Designing a minibinder for a methionyl-tRNA formyltransferase-like protein

How do you cover an exposed phenylalanine when much of its surroundings is charged or polar? That is the problem at this site on a methionyl-tRNA formyltransferase-like protein from the Rhizobium/Agrobacterium group, where a helix presents the ring alongside arginine, lysine and aspartate, with loops nearby.

The target sequence: MEQLDEIIRSATGAIGPEYFQLPVAGRDPSLYERVYCYELYHQMRSRWPETHLSLSGEIPKRGHEITMAKFDNAVVPDFLIHEPGNMDHNHAILEIKSSQATAFGIRKDFATLDQFCVQVGYQRAIYLFYGGVIDLDLVRKLAAQRPIQACIEIWLHSEPGAEANFIEAVGPY

The starting 67-residue binder: MKKKNFELSEEIREKLIELLMKYFSGWKVSRETAEDMLDSFVEEYRNGKSEFGDPEEFLEYLEENTQ

All structures and binding outcomes here are computational estimates, and none has been measured. Each variant is built on and compared with the best design so far, called the parent sequence. Edits always refer to the binder.

For p.Val29Asp + p.Tyr61Gln, the predicted outcome is a loss of affinity. In the parent sequence, loop residue Val29 grazes target Arg107, while Tyr61 in helix 3 rests against target Phe104. The variant gives no reliable bound model. Losing the aromatic ring or adding a charge could be responsible, and the pair cannot tell us which.

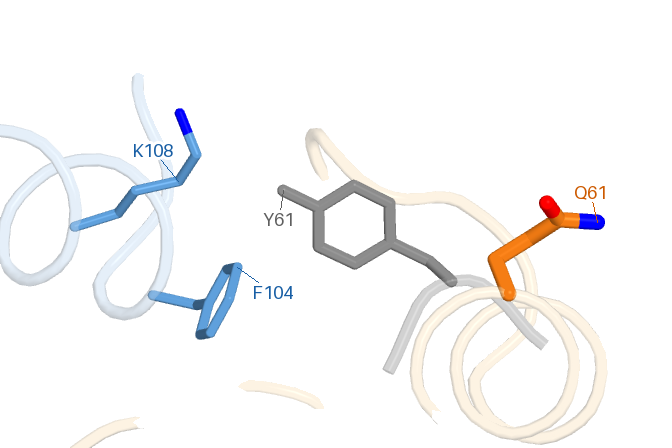
The p.Tyr61Gln edit laid onto the parent pose, with the old side chain gray, the new one orange and target Phe104 and Lys108 blue. Dashes in these pictures mark polar contacts in a single prediction; the text counts only contacts that most of the models share.

With p.Val29Ile, predicted affinity is essentially unaltered. Valine's glancing contact with target Arg107 gives way to no consistent contact at all. Binder Met37 picks up target Phe104, while binder Asp36 loses its hydrogen bond to target Gln145. The extra carbon seems to find nothing to bury against, and valine stays.

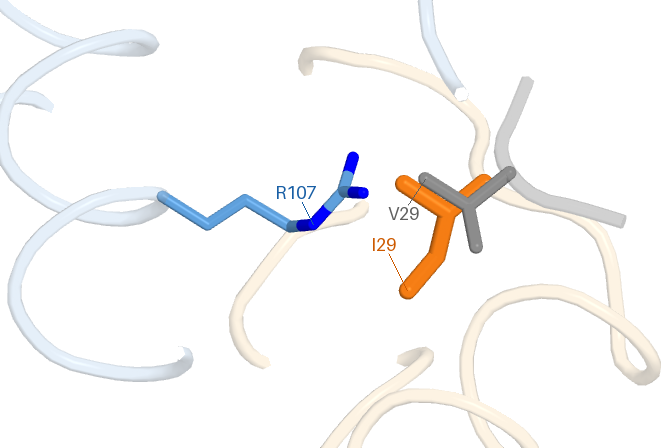
The p.Val29Ile edit with target Arg107.

Probably, p.Gly53Ala + p.Asn65Gln leaves the binder holding the target more tightly, according to the model. Neither original residue has a steady contact. Now Ala53 in a loop brushes target Gly26, and Gln65 in helix 3 brushes target Asn73.

Elsewhere, binder Ser50 gains a backbone hydrogen bond with target Gly26 and binder Tyr23 meets target Lys108. Binder Glu51 escapes the like charge of target Glu33, though it loses its salt bridge to target Lys97 and its bond to the backbone of target Thr102. Alanine may steady the loop, being less flexible than glycine, but neither edit is tested alone. Both join the parent sequence.

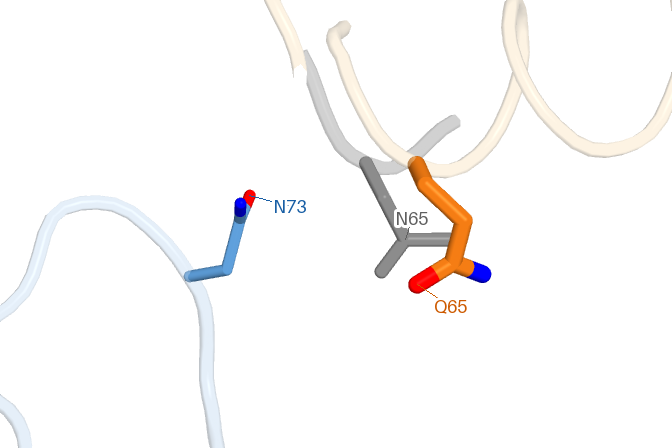
The p.Asn65Gln edit with target Asn73.

The model suggests that p.Phe24Trp + p.Glu51Trp severely hinders recognition. Phe24 in helix 1 normally lies against target Phe104 and Arg107, while loop residue Glu51 touches target Pro29 and hydrogen-bonds to target Thr102. No convincing complex emerges with the tryptophans. Either bulky indole might crowd the interface, and position 51 also gives up its carboxylate.

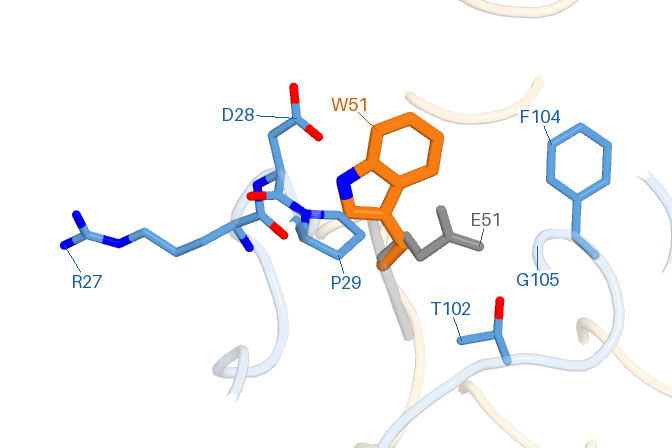
The p.Glu51Trp edit with target Pro29, Thr102 and Phe104.

Applied to this binder, p.Glu57Lys + p.Phe58Trp is predicted to be highly detrimental. Both sit in helix 3, where Glu57 skims target Gly26 and Phe58 presses against target Phe104. The variant cannot be placed with confidence. An oversized ring at 58 is a plausible cause, although the charge reversal may contribute.

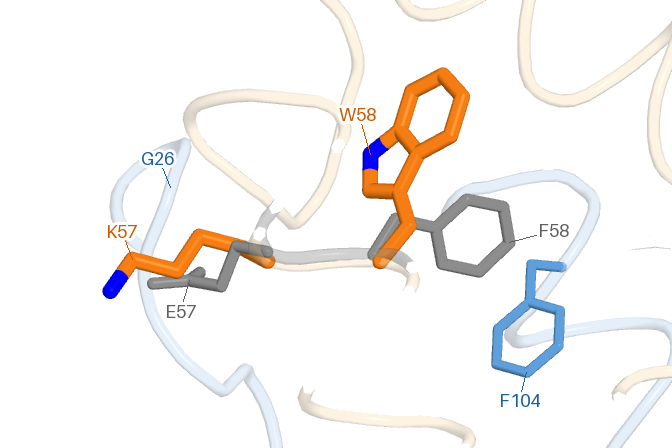
The p.Glu57Lys + p.Phe58Trp edits with target Gly26 and Phe104.

Here p.Ser25Ala + p.Trp27Tyr, both in helix 1, lowers predicted binding. Position 25 only grazes target Asp72 either way. Trp27 lies against target Phe110, Ala111, Gln115 and Arg146. Tyrosine adds hydrogen bonds to target Ala111 and Gln115 but no longer reaches Phe110, which suggests that the new polar bonds do not repay the loss of the broader indole.

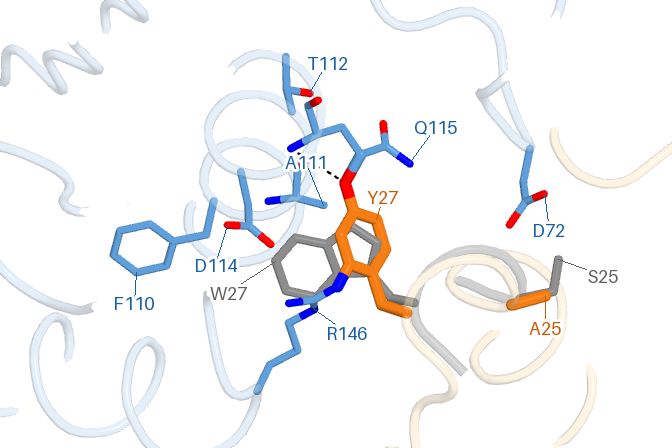
The p.Ser25Ala + p.Trp27Tyr edits with target Asp72, Phe110, Ala111 and Gln115.

The prediction for p.Gly26Ile is a loss of affinity. This helix 1 glycine hydrogen-bonds through its backbone to target Asp72, whereas isoleucine leans on target Gln115. In this background, the added packing apparently does not make up for the lost bond.

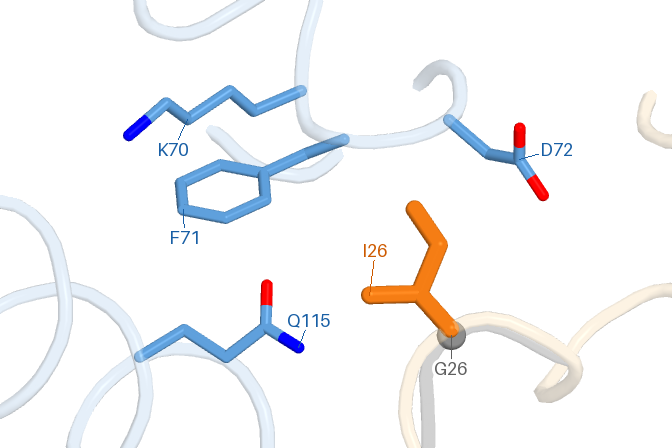
The p.Gly26Ile edit with target Asp72 and Gln115.

With p.Gly26Ile + p.Met37Tyr, computed affinity is improved. Ile26 again gives up the bond to target Asp72, but now spreads across target Asp114, Gln115 and Gln119. In helix 2, Tyr37 keeps methionine's contact with target Arg107 and adds packing and a hydrogen bond with target Arg146. Binder Phe24 and Trp27 gain target Ala111 and Ile148 respectively, although binder Leu20 and Tyr23 leave target Phe104.

Comparison with the previous variant shows that Tyr37 makes the difference when Ile26 is present, perhaps because its ring and hydroxyl both suit arginine. Whether Ile26 itself now helps is unknown. Both edits are carried forward.

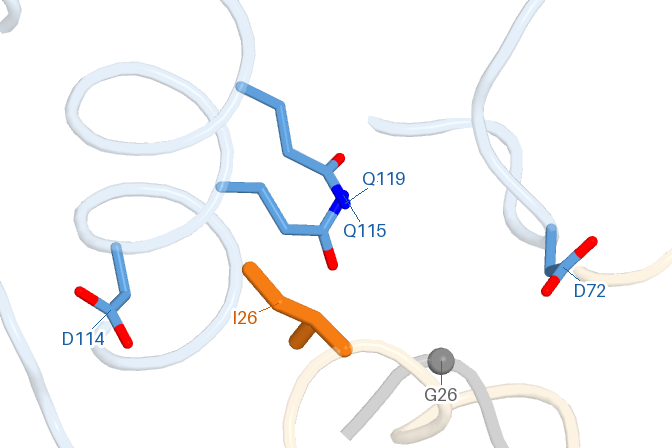
The p.Gly26Ile edit with target Asp72, Asp114, Gln115 and Gln119.

The p.Tyr23Phe edit is expected to leave the binder gripping more tightly. This helix 1 position retains its backbone hydrogen bond to target Asn73 and its packing with target Asn73 and Lys108, and adds target Val75 and Phe104. Without a hydroxyl to keep solvated, the ring can presumably settle closer to those nonpolar side chains. This becomes the parent sequence.

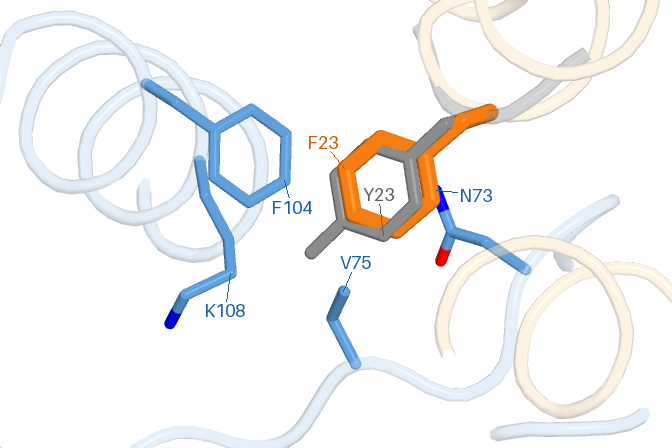
The p.Tyr23Phe edit with target Asn73, Val75, Phe104 and Lys108.

Modelling suggests that p.Tyr37Trp + p.Leu62Ile hinders recognition. Trp37 lies against target Arg107 and Arg146 but lacks tyrosine's hydrogen bond to the latter. In helix 3, Ile62 meets target Phe104 as leucine does, while binder Phe23 loses that ring. Either the missing bond or the altered packing could explain the result.

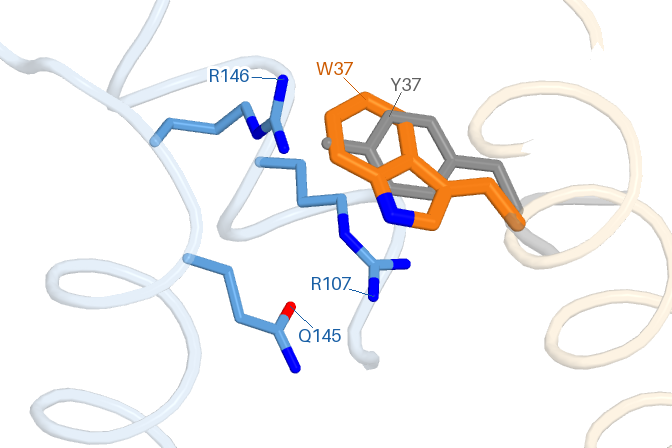
The p.Tyr37Trp edit with target Arg107, Gln145 and Arg146.

On its own, p.Phe24Leu is predicted to be strongly detrimental to binding. Phe24 nestles among target Phe104, Arg107, Lys108 and Ala111, and with leucine there is no trustworthy bound arrangement. Hydrophobicity alone seems insufficient, so the ring's reach and flat shape probably matter.

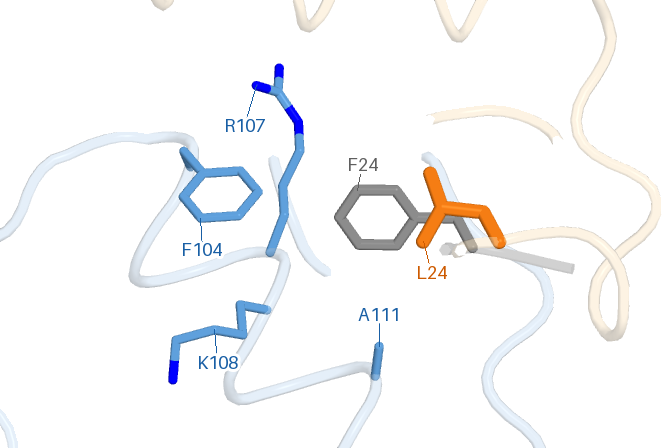
The p.Phe24Leu edit laid onto the parent pose, with target Phe104, Arg107, Lys108 and Ala111.

Here p.Leu62Ala sharply lowers computed binding. Leucine touches target Phe104, but alanine makes no lasting contact and the binder shifts. Binder Leu20 and Phe41 move onto that ring, while binder Phe23 loses target Asn73 and Val75. Leucine's bulk appears to help seat the whole interface.

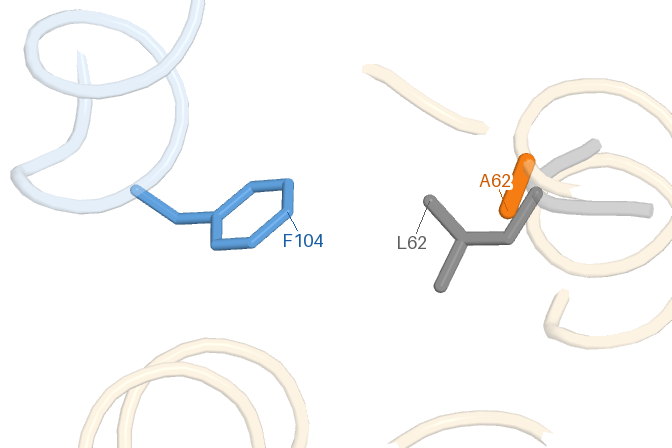
The p.Leu62Ala edit with target Phe104.

For p.Tyr61Phe + p.Leu62Ile, the predicted outcome is reduced affinity. The ring at 61 moves from target Phe104 to target Lys108, while position 62 keeps its contact. Binder Phe23 loses packing with target Asn73 and Phe104. Both variants containing Ile62 separate Phe23 from that ring, which casts suspicion on isoleucine's branching without isolating it.

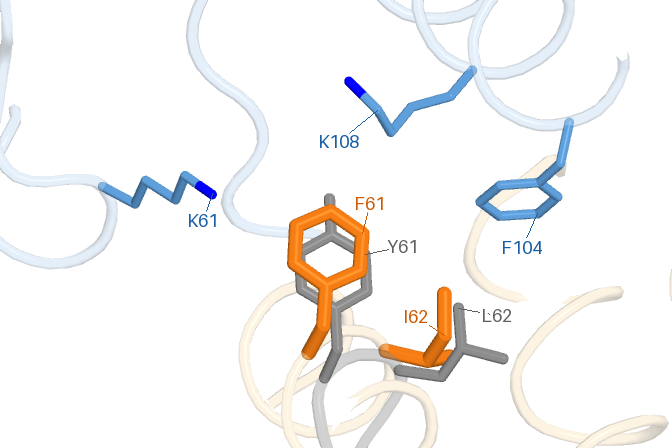
The p.Tyr61Phe + p.Leu62Ile edits with target Lys61, Phe104 and Lys108.

With p.Lys49Ile + p.Glu51Tyr, modelled affinity is badly compromised. In the parent sequence's loop, Lys49 hydrogen-bonds to the backbone of target Ala101, and Glu51 pairs with target Lys97 while bonding to target Thr102. The variant yields no dependable complex, plausibly because the uncharged replacements cannot reproduce this polar network.

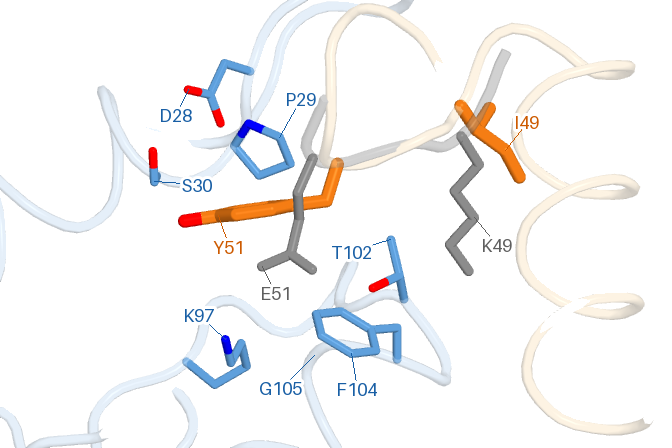
The p.Lys49Ile + p.Glu51Tyr edits laid onto the parent pose, with target Pro29, Lys97 and Thr102.

By prediction, p.Tyr37Ile probably leaves the binder attached less tightly. Isoleucine contacts target Arg107 and Arg146, but its side chain cannot supply tyrosine's hydrogen bond, and binder Leu62 slips off target Phe104. Binder Ser40 does gain a bond to target Arg107. As with tryptophan, simply touching the arginines seems less useful than tyrosine's polar link.

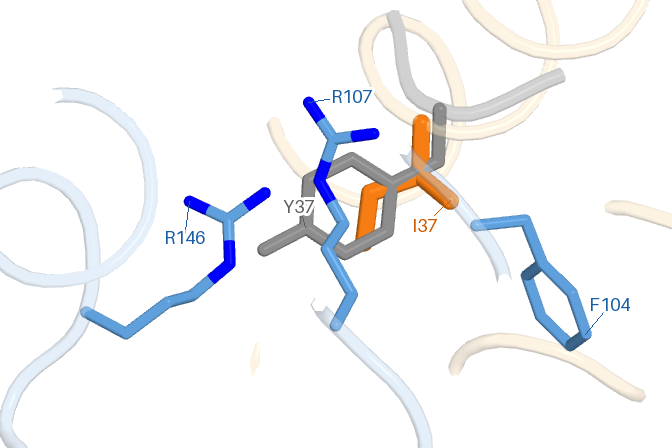
The p.Tyr37Ile edit with target Phe104, Arg107 and Arg146.

The model indicates that p.Glu44Asp + p.Gly48Asn impairs recognition. In helix 2, Asp44 preserves the hydrogen bond to the backbone of target Ala103 but loses glutamate's packing with target Thr102 and Ala103. Loop position 48 swaps a faint contact with target Gly26 for one with target Ala25, and binder Phe23 lets go of target Asn73. The shorter acid may pull the binder out of position, or losing glycine may reshape the loop.

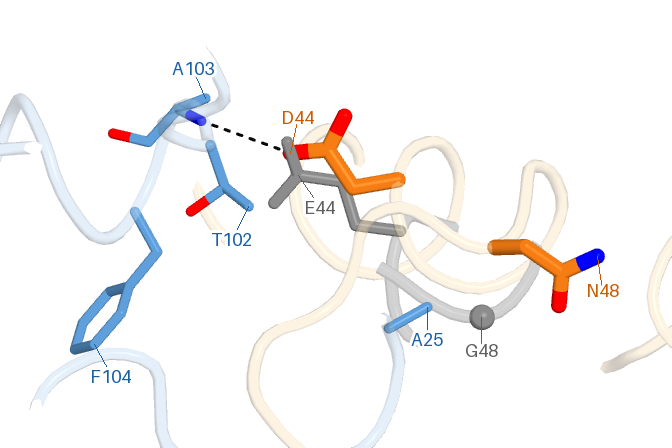
The p.Glu44Asp + p.Gly48Asn edits with target Ala25, Thr102, Ala103 and Phe104.

The best design overall carries p.Tyr23Phe + p.Gly26Ile + p.Met37Tyr + p.Gly53Ala + p.Asn65Gln. It has a confidently modelled interface and is predicted to bind far better than the starting design.

Its sequence: MKKKNFELSEEIREKLIELLMKFFSIWKVSRETAEDYLDSFVEEYRNGKSEFADPEEFLEYLEEQTQ

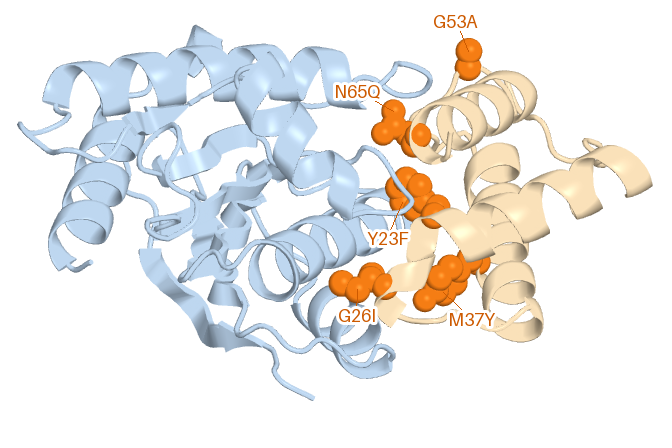
The final complex, with the target pale blue, the binder pale orange and side chains that differ from the start as orange spheres.

The predictions favor a closely fitted hydrophobic cradle for target Phe104, built from binder Phe23, Phe24, Phe52, Phe58, Tyr61 and Leu62. Single edits give the clearest support to phenylalanine at 23 and 24 and leucine at 62. Beside the cradle, the models prefer binder Trp27 reaching target Phe110, and binder Tyr37, tested alongside Ile26, hydrogen-bonding to target Arg146. At the polar edge they favor long charged side chains, binder Glu44, Lys49 and Glu51, though that evidence comes from paired edits.

They argue against shrinking binder positions 24 or 62, adding Ile26 alone, or giving up the hydrogen bond at 37. With less certainty about the individual edits, they also discourage tryptophan in the cradle and bulky uncharged residues in place of the loop's charges.